# Sequence changes in a minibinder against a bacterial thioesterase-like protein

The target was a bacterial protein containing a fluoroacetyl-CoA-specific thioesterase-like domain, and the sequence used may cover only that domain.

Target sequence: MLKEGMSLTLEKIVNENETAAKIASGALNVFATPILIAFMENASFELVQKELPAGETTVGISVDIKHLKANLVGDKIKCVSVLEKIDGKKLDFSVKVYHGDTLVGEGKHGRFIVNEEKFLSKLKG

The site centred on a target strand running from Val59 to His67. Nearby lay a helix carrying Thr33, Pro34, Ile37 and Glu41, a second strand with Phe112 and Val114, and the C-terminal helix with Lys118, Phe119, Lys122 and Leu123.

The starting binder had 64 residues: DPELDRAVRMDRAFRAMLAEVTRALGGVAPTPEEIIEVKARAAPDPRDGSKVRASLEYRVRRRQ

Its first helix laid Leu4, Val8 and Asp11 against target Phe119, Phe14 across the central strand, and Leu18 against target Ile37. Its first strand paired with the central strand through backbone hydrogen bonds, joining binder Val38, Ala40 and Ala42 to target His67, Ile65 and Val63, respectively.

Nothing was measured in a laboratory: every structure and every effect described here was a computer prediction. Each mutant was built from, and compared with, the current lead, which at first was the starting binder.

## Mutant 1: glutamate 37 to asparagine, valine 38 to serine, lysine 39 to tyrosine

Together, these changes in the binder's first strand were predicted to impair binding. Glu37 and Lys39 had rested against target Lys66, flanking the backbone bond from Val38 to target His67. The mutant could not be placed reliably on the target. Disturbed strand pairing is plausible, but no single change could be blamed.

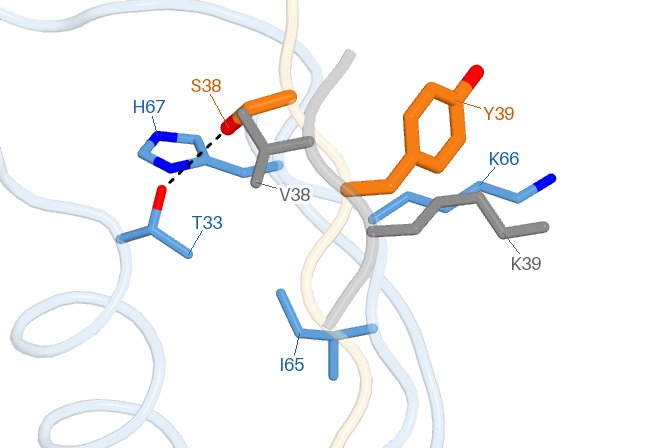
Valine 38 to serine and lysine 39 to tyrosine, with old side chains gray, new ones orange, and target Thr33, Ile65, Lys66 and His67 blue. These views use one predicted model apiece and draw its polar contacts as dashes; some don't hold up in repeat predictions, and the text doesn't count them.

## Mutant 2: leucine 18 to isoleucine

Exchanging this leucine in the first helix for its isomer left predicted binding about the same. Both side chains lay against target Ile37, suggesting that this hydrophobic contact tolerated either branching pattern. The current lead kept leucine.

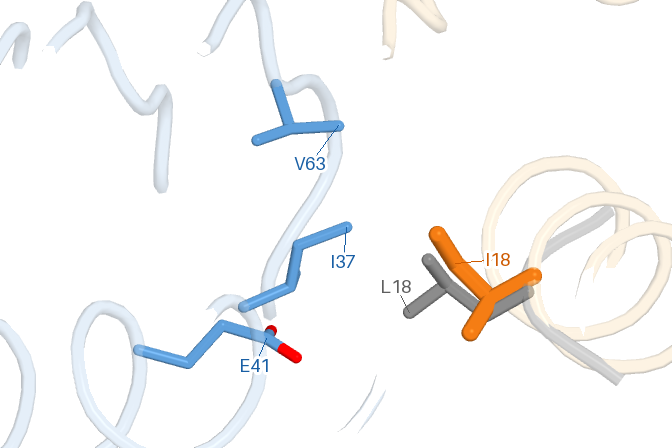
Leucine 18 to isoleucine, beside target Ile37, Glu41 and Val63.

## Mutant 3: aspartate 11 to glycine, isoleucine 36 to glutamate, valine 38 to isoleucine

This combination was predicted to impair binding, and it yielded no dependable model of the complex. Binder Asp11 had contacted target Val59 and Phe119, while Ile36 had grazed target His67 and Leu68. Glycine removes a side chain and tends to destabilize helices, but the two strand changes could also have contributed.

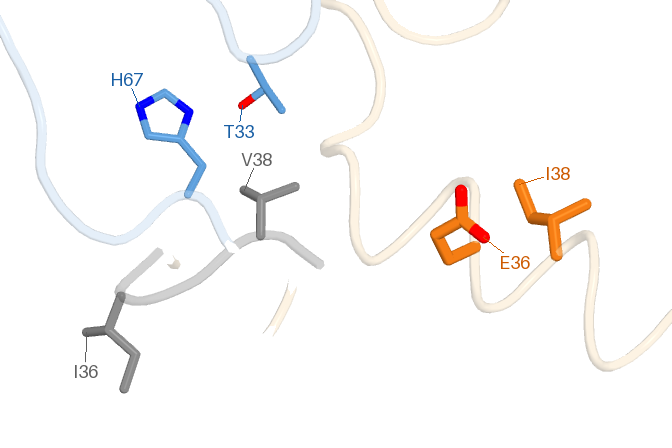
Valine 38 to isoleucine and isoleucine 36 to glutamate, overlaid on the earlier pose near target Thr33 and His67.

## Mutant 4: threonine 31 to methionine

Methionine at this loop position had no clear effect on predicted binding. It settled against target Leu28, which threonine had only brushed, and binder Thr22 gained a contact with target Ile23. The added contacts brought no evident benefit, and the change was dropped.

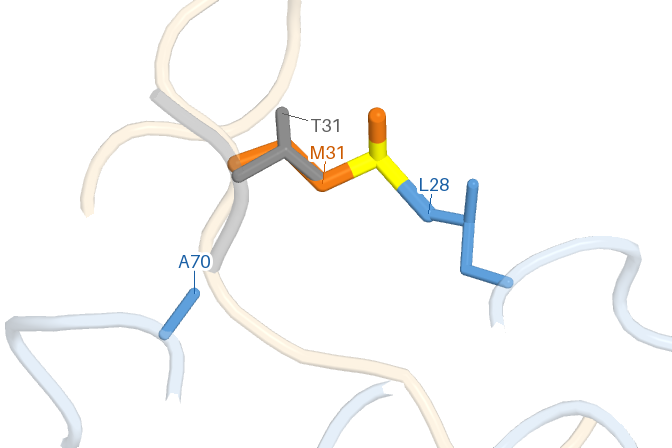
Threonine 31 to methionine, with target Leu28 and Ala70.

## Mutant 5: arginine 15 to lysine

Predicted binding held steady with lysine at this helix position. Arg15 had formed a salt bridge with target Glu41 while sitting near the like charge of target Arg111. Lysine made no lasting contact, so an attraction and a repulsion may have vanished together, or neither mattered much.

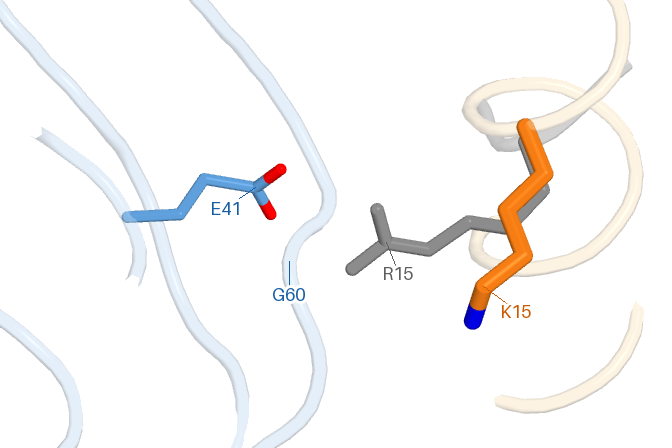
Arginine 15 to lysine, near target Glu41 and Gly60.

## Mutant 6: valine 38 to alanine

Shortening this strand residue was predicted to impair binding. Val38 had made a backbone hydrogen bond with target His67, whereas the mutant's position on the target was uncertain. Alanine has the same backbone groups, so the loss probably reflected valine's bulk or its greater preference for strands. Unlike mutants 1 and 3, this one isolated position 38.

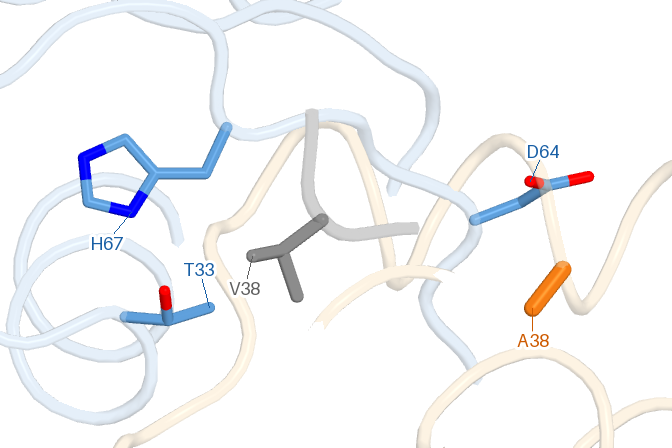
Valine 38 to alanine, superposed on the earlier pose with target Thr33, Asp64 and His67.

## Mutant 7: proline 32 to methionine

This loop change was predicted to be roughly neutral for binding. Proline had skimmed target Ala70, and methionine found no steady partner. Binder Glu3 also lost its salt bridge with target Lys89, at no apparent cost. The starting binder remained the current lead.

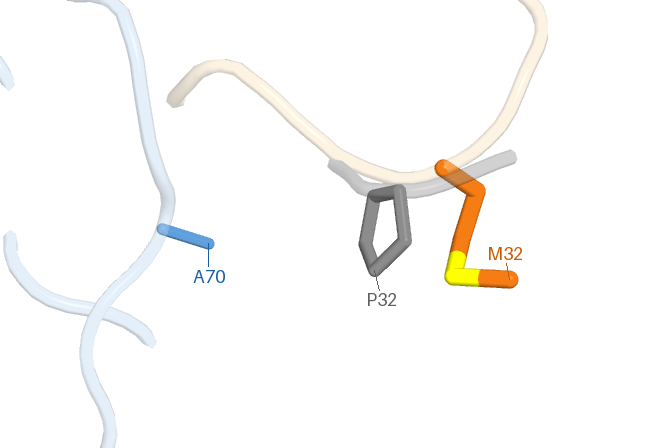
Proline 32 to methionine, near target Ala70.

## Mutant 8: leucine 4 to aspartate

Aspartate near the start of the first helix was predicted to improve binding greatly, and this mutant became the current lead. Leucine had touched target Val114, Lys118, Phe119 and Lys122; aspartate kept only Lys122. A negative charge may suit both the nearby lysines and the beginning of a helix, although it formed no salt bridge.

The interface also rearranged. Binder Met10 moved from target Ile61 to Phe112, while binder Ala29 and Ile35 reached target Val30 and Lys66. Binder Ala42 now paired with target Ile61 instead of Val63, a shift in how the strands lined up. The gain may have owed more to this repositioning than to aspartate's own contact.

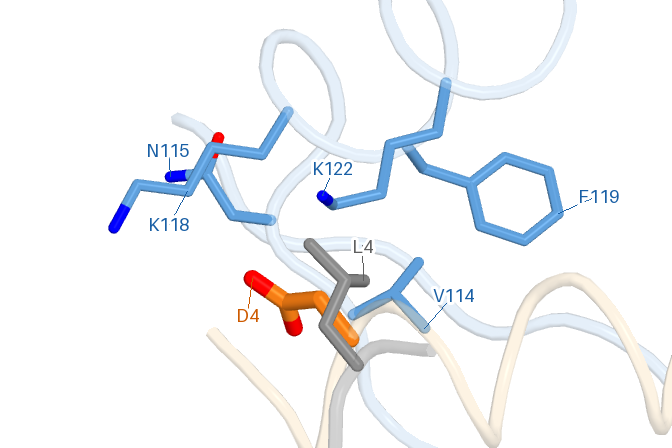
Leucine 4 to aspartate, among target Val114, Asn115, Lys118, Phe119 and Lys122.

## Mutant 9: aspartate 5 to glutamate, valine 8 to phenylalanine, glycine 27 to serine

These changes made little difference to predicted binding and were not kept. In the binder's helix, Glu5 preserved the salt bridge to target Lys122, and Phe8 added target Leu123 to valine's contacts with Phe119 and Lys122. Binder Ser27, in the loop, stayed at the fringe of the interface.

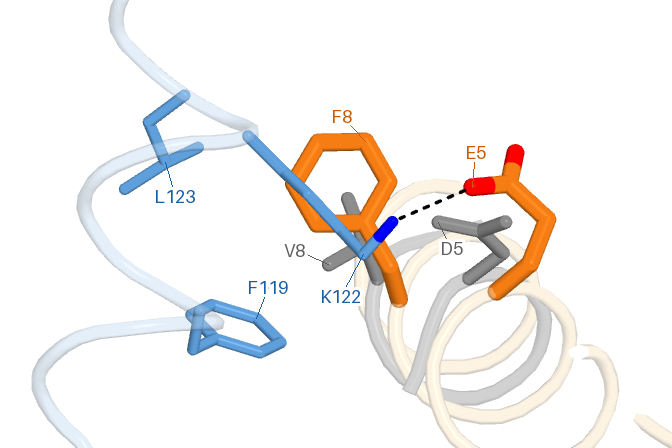
Valine 8 to phenylalanine and aspartate 5 to glutamate, with target Phe119, Lys122 and Leu123.

## Mutant 10: alanine 42 to tyrosine

Tyrosine at this strand position was predicted to impair binding severely. The backbone bond to target Ile61 survived, but binder Glu3 and Met10 came away from target Phe112, and binder Arg15 lost its salt bridge with target Glu41. The large ring may have displaced the binder's helix.

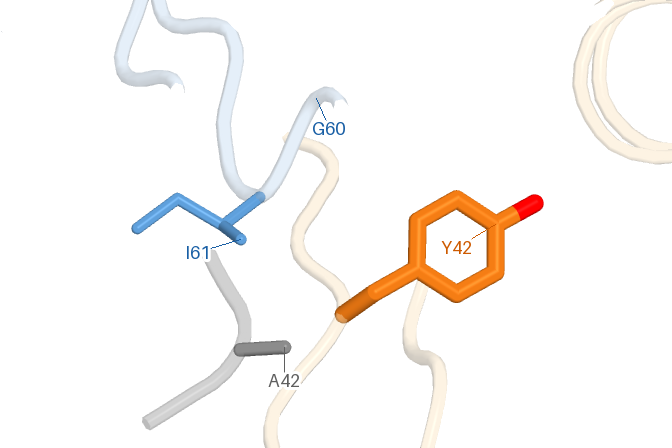
Alanine 42 to tyrosine, beside target Gly60 and Ile61.

## Mutant 11: arginine 47 to alanine

Trimming this loop arginine was also predicted to impair binding greatly. Neither residue had a stable contact with the target, so direct contacts did not explain the result. Elsewhere, binder Val28 lost its backbone pairing with target Thr33, and binder Ile36 lost contact with the same residue. Arg47 may have supported the binder's own shape.

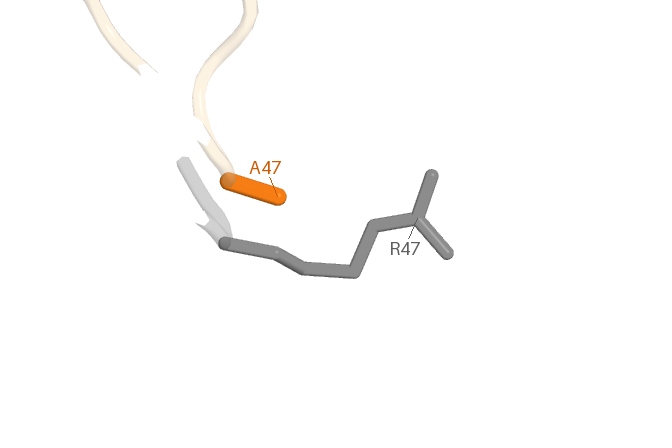
Arginine 47 to alanine, with the old binder overlaid on the new pose and no target residue close enough to draw.

## Mutant 12: aspartate 1 to tryptophan

With tryptophan at the binder's N-terminus, predicted binding was essentially unchanged. Asp1 had formed a salt bridge with target Lys122, and tryptophan put no lasting contact in its place. That charge pair therefore appeared dispensable.

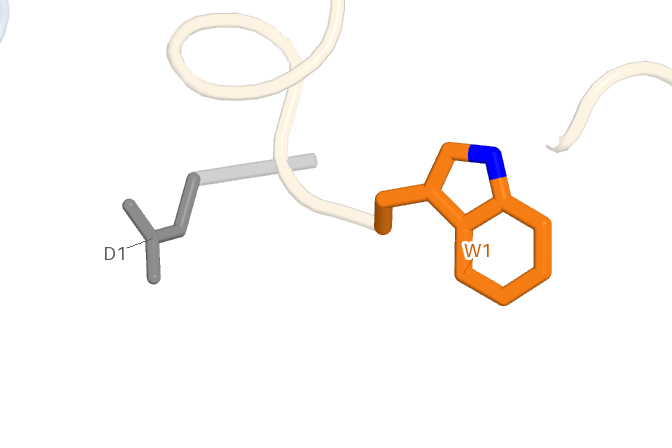
Aspartate 1 to tryptophan, with the old binder laid onto the new pose and no target residue within drawing range.

## Mutant 13: glycine 26 to serine

Serine in this loop was predicted neither to improve nor to impair binding appreciably. Glycine had lightly touched a target patch including Ile23, Ala24 and Pro34, while serine grazed only Pro34. Such glancing contacts probably contributed little. Mutant 8 remained the current lead.

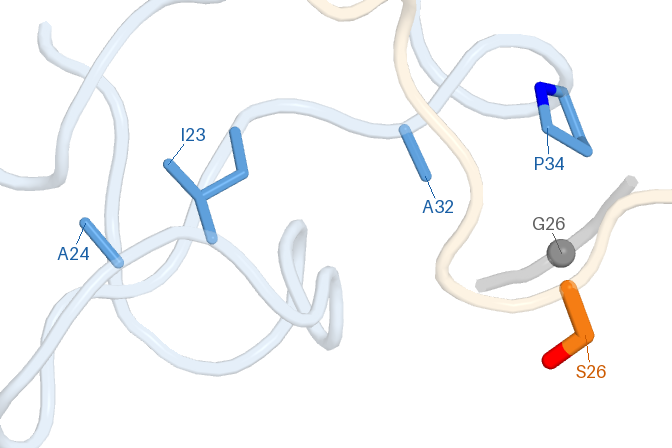
Glycine 26 to serine, near target Ile23, Ala24, Ala32 and Pro34.

## Mutant 14: aspartate 4 to leucine, aspartate 11 to tyrosine, glycine 49 to proline

This set was predicted to improve binding, and it became the current lead. Binder Tyr11 kept aspartate's contacts with target Val59 and Phe119 and extended to Leu123, which binder Val8 now reached too. An aromatic ring plausibly suits that hydrophobic patch better than a carboxylate, which is costly to remove from water.

The restored Leu4 lay against target Lys118, Phe119 and Lys122, showing that aspartate was not essential there. Binder Pro49 made no steady target contact but may have stiffened its loop. Because the changes arrived together, none could be credited alone.

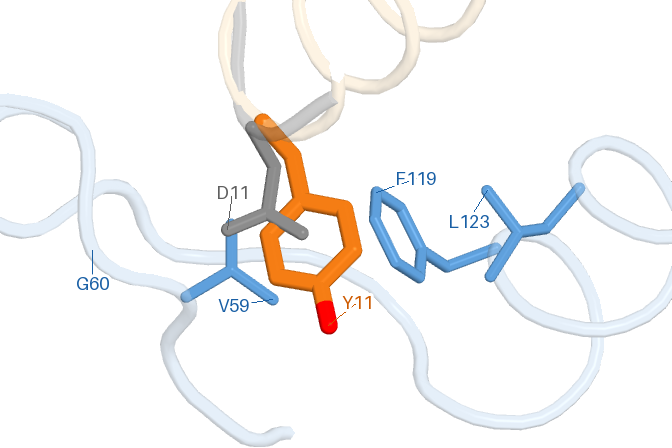
Aspartate 11 to tyrosine, with target Val59, Gly60, Phe119 and Leu123.

## Mutant 15: valine 21 to isoleucine

Enlarging this helix residue left predicted binding much as it was. Both side chains only brushed target Pro34 and Ile37. Binder Leu25 gained a contact with target Thr33 while binder Leu18 lost target Ile37, possibly an even trade.

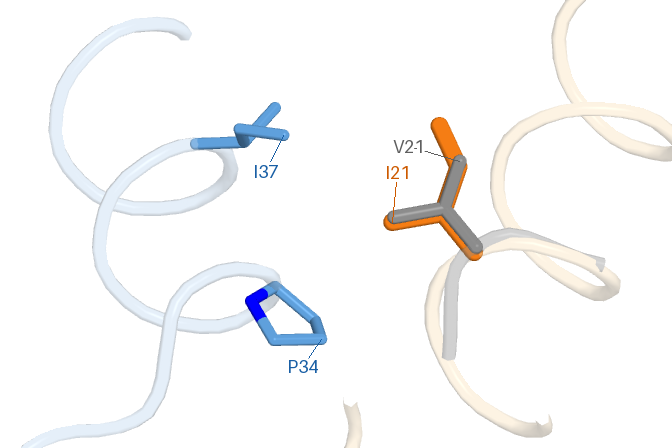
Valine 21 to isoleucine, near target Pro34 and Ile37.

## Mutant 16: arginine 12 to phenylalanine, glycine 27 to isoleucine, valine 38 to tryptophan

These changes were predicted to impair binding sharply. In the current lead, Val38 sat against target Ile37 and Ile65 and paired with the Ile65 backbone. Tryptophan kept these contacts and reached target Thr33 and Pro34, but binder Leu18 lost target Ile37, suggesting crowding.

Binder Phe12 could not reproduce arginine's hydrogen bond to the backbone of target Leu123, and binder Val8 and Tyr11 lost that residue too. Ile27 replaced a flexible glycine in the binder's loop without finding a partner. Any of these changes could have contributed.

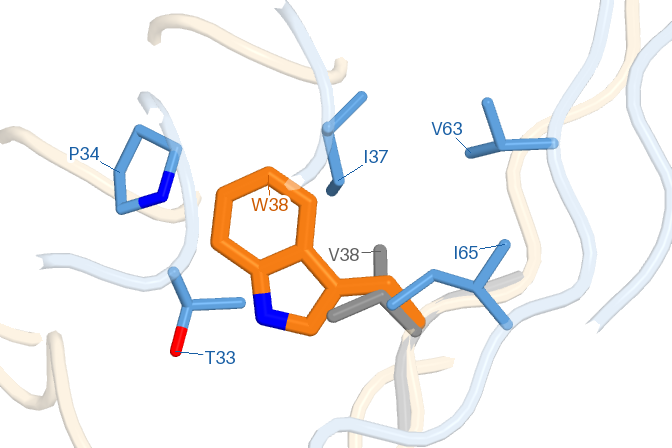
Valine 38 to tryptophan, among target Thr33, Pro34, Ile37, Val63 and Ile65.

## Mutant 17: arginine 15 to glutamate

Reversing this charge on the helix had little effect on predicted binding. The salt bridge with target Glu41 gave way to neighbouring negative charges, and binder Leu18 lost contact with target Ile37. Together with mutant 5, this suggested that the bridge contributed little.

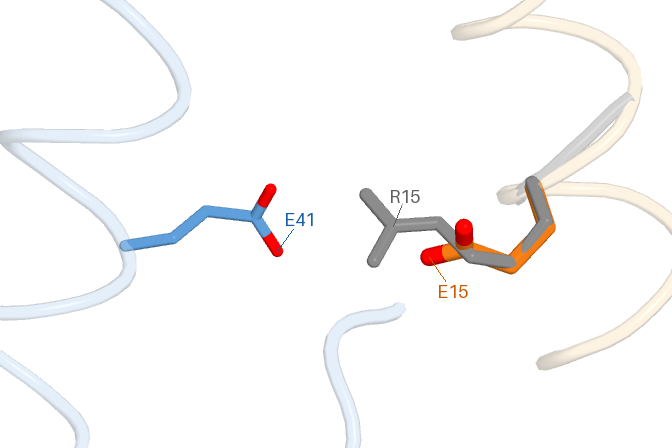
Arginine 15 to glutamate, beside target Glu41.

## Mutant 18: aspartate 5 to glutamate, isoleucine 36 to histidine, alanine 40 to phenylalanine

This combination was predicted to impair binding strongly. Binder Glu5 retained the salt bridge to target Lys122, as in mutant 9, making the strand changes likelier causes. His36 lost isoleucine's contact with target Thr33 and its backbone bond to target His67. Phe40 pressed against target Ile37 and Val63, and its backbone partner switched from Val63 to Ile65. The pairing appeared distorted, though the effects could not be separated.

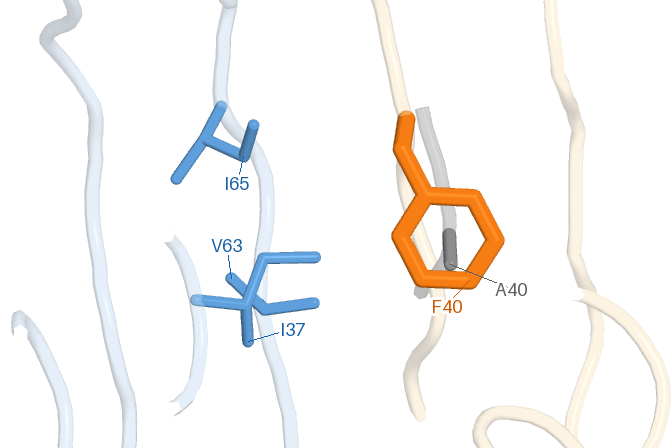
Alanine 40 to phenylalanine, with the old binder superposed on the new pose near target Ile37, Val63 and Ile65.

## The final design

Mutant 14 was the best design overall, with predicted binding far better than at the start.

Final sequence: DPELDRAVRMYRAFRAMLAEVTRALGGVAPTPEEIIEVKARAAPDPRDPSKVRASLEYRVRRRQ

With position 4 back to leucine, it differed from the start only by aspartate 11 to tyrosine and glycine 49 to proline. Its interface was modelled with confidence and retained the shifted strand alignment.

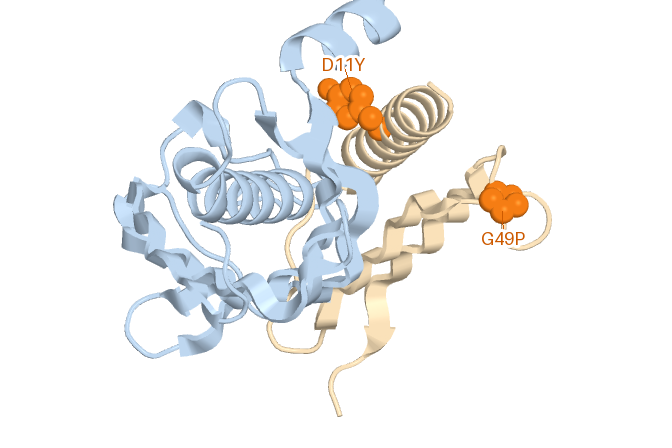
The whole final complex, with the target pale blue, the binder pale orange, and side chains that differ from the start as orange spheres.

## What this target wants from a binder

The predictions favored a binder helix with a largely hydrophobic face. Val8 and Tyr11 covered target Phe119 and Leu123, Met10 met target Ile61 and Phe112, and Phe14 lay across the central strand. Binder Arg12 added a hydrogen bond to the target backbone. Position 18 accepted leucine or isoleucine, and position 4 held leucine or aspartate, depending on context.

They also favored an undisturbed strand, with binder Ile36, Val38, Ala40 and Ala42 paired to target His67, Ile65, Val63 and Ile61. The preferred pattern was branched hydrophobic side chains at 36 and 38 and small ones at 40 and 42, although only 38 and 42 were changed in isolation.

The predictions argued against putting bulky rings at those strand positions, shrinking binder Val38, or trimming binder Arg47 merely because it lacked target contacts. They were largely indifferent to the salt bridges at binder positions 1 and 15 and to extra contacts at the rim.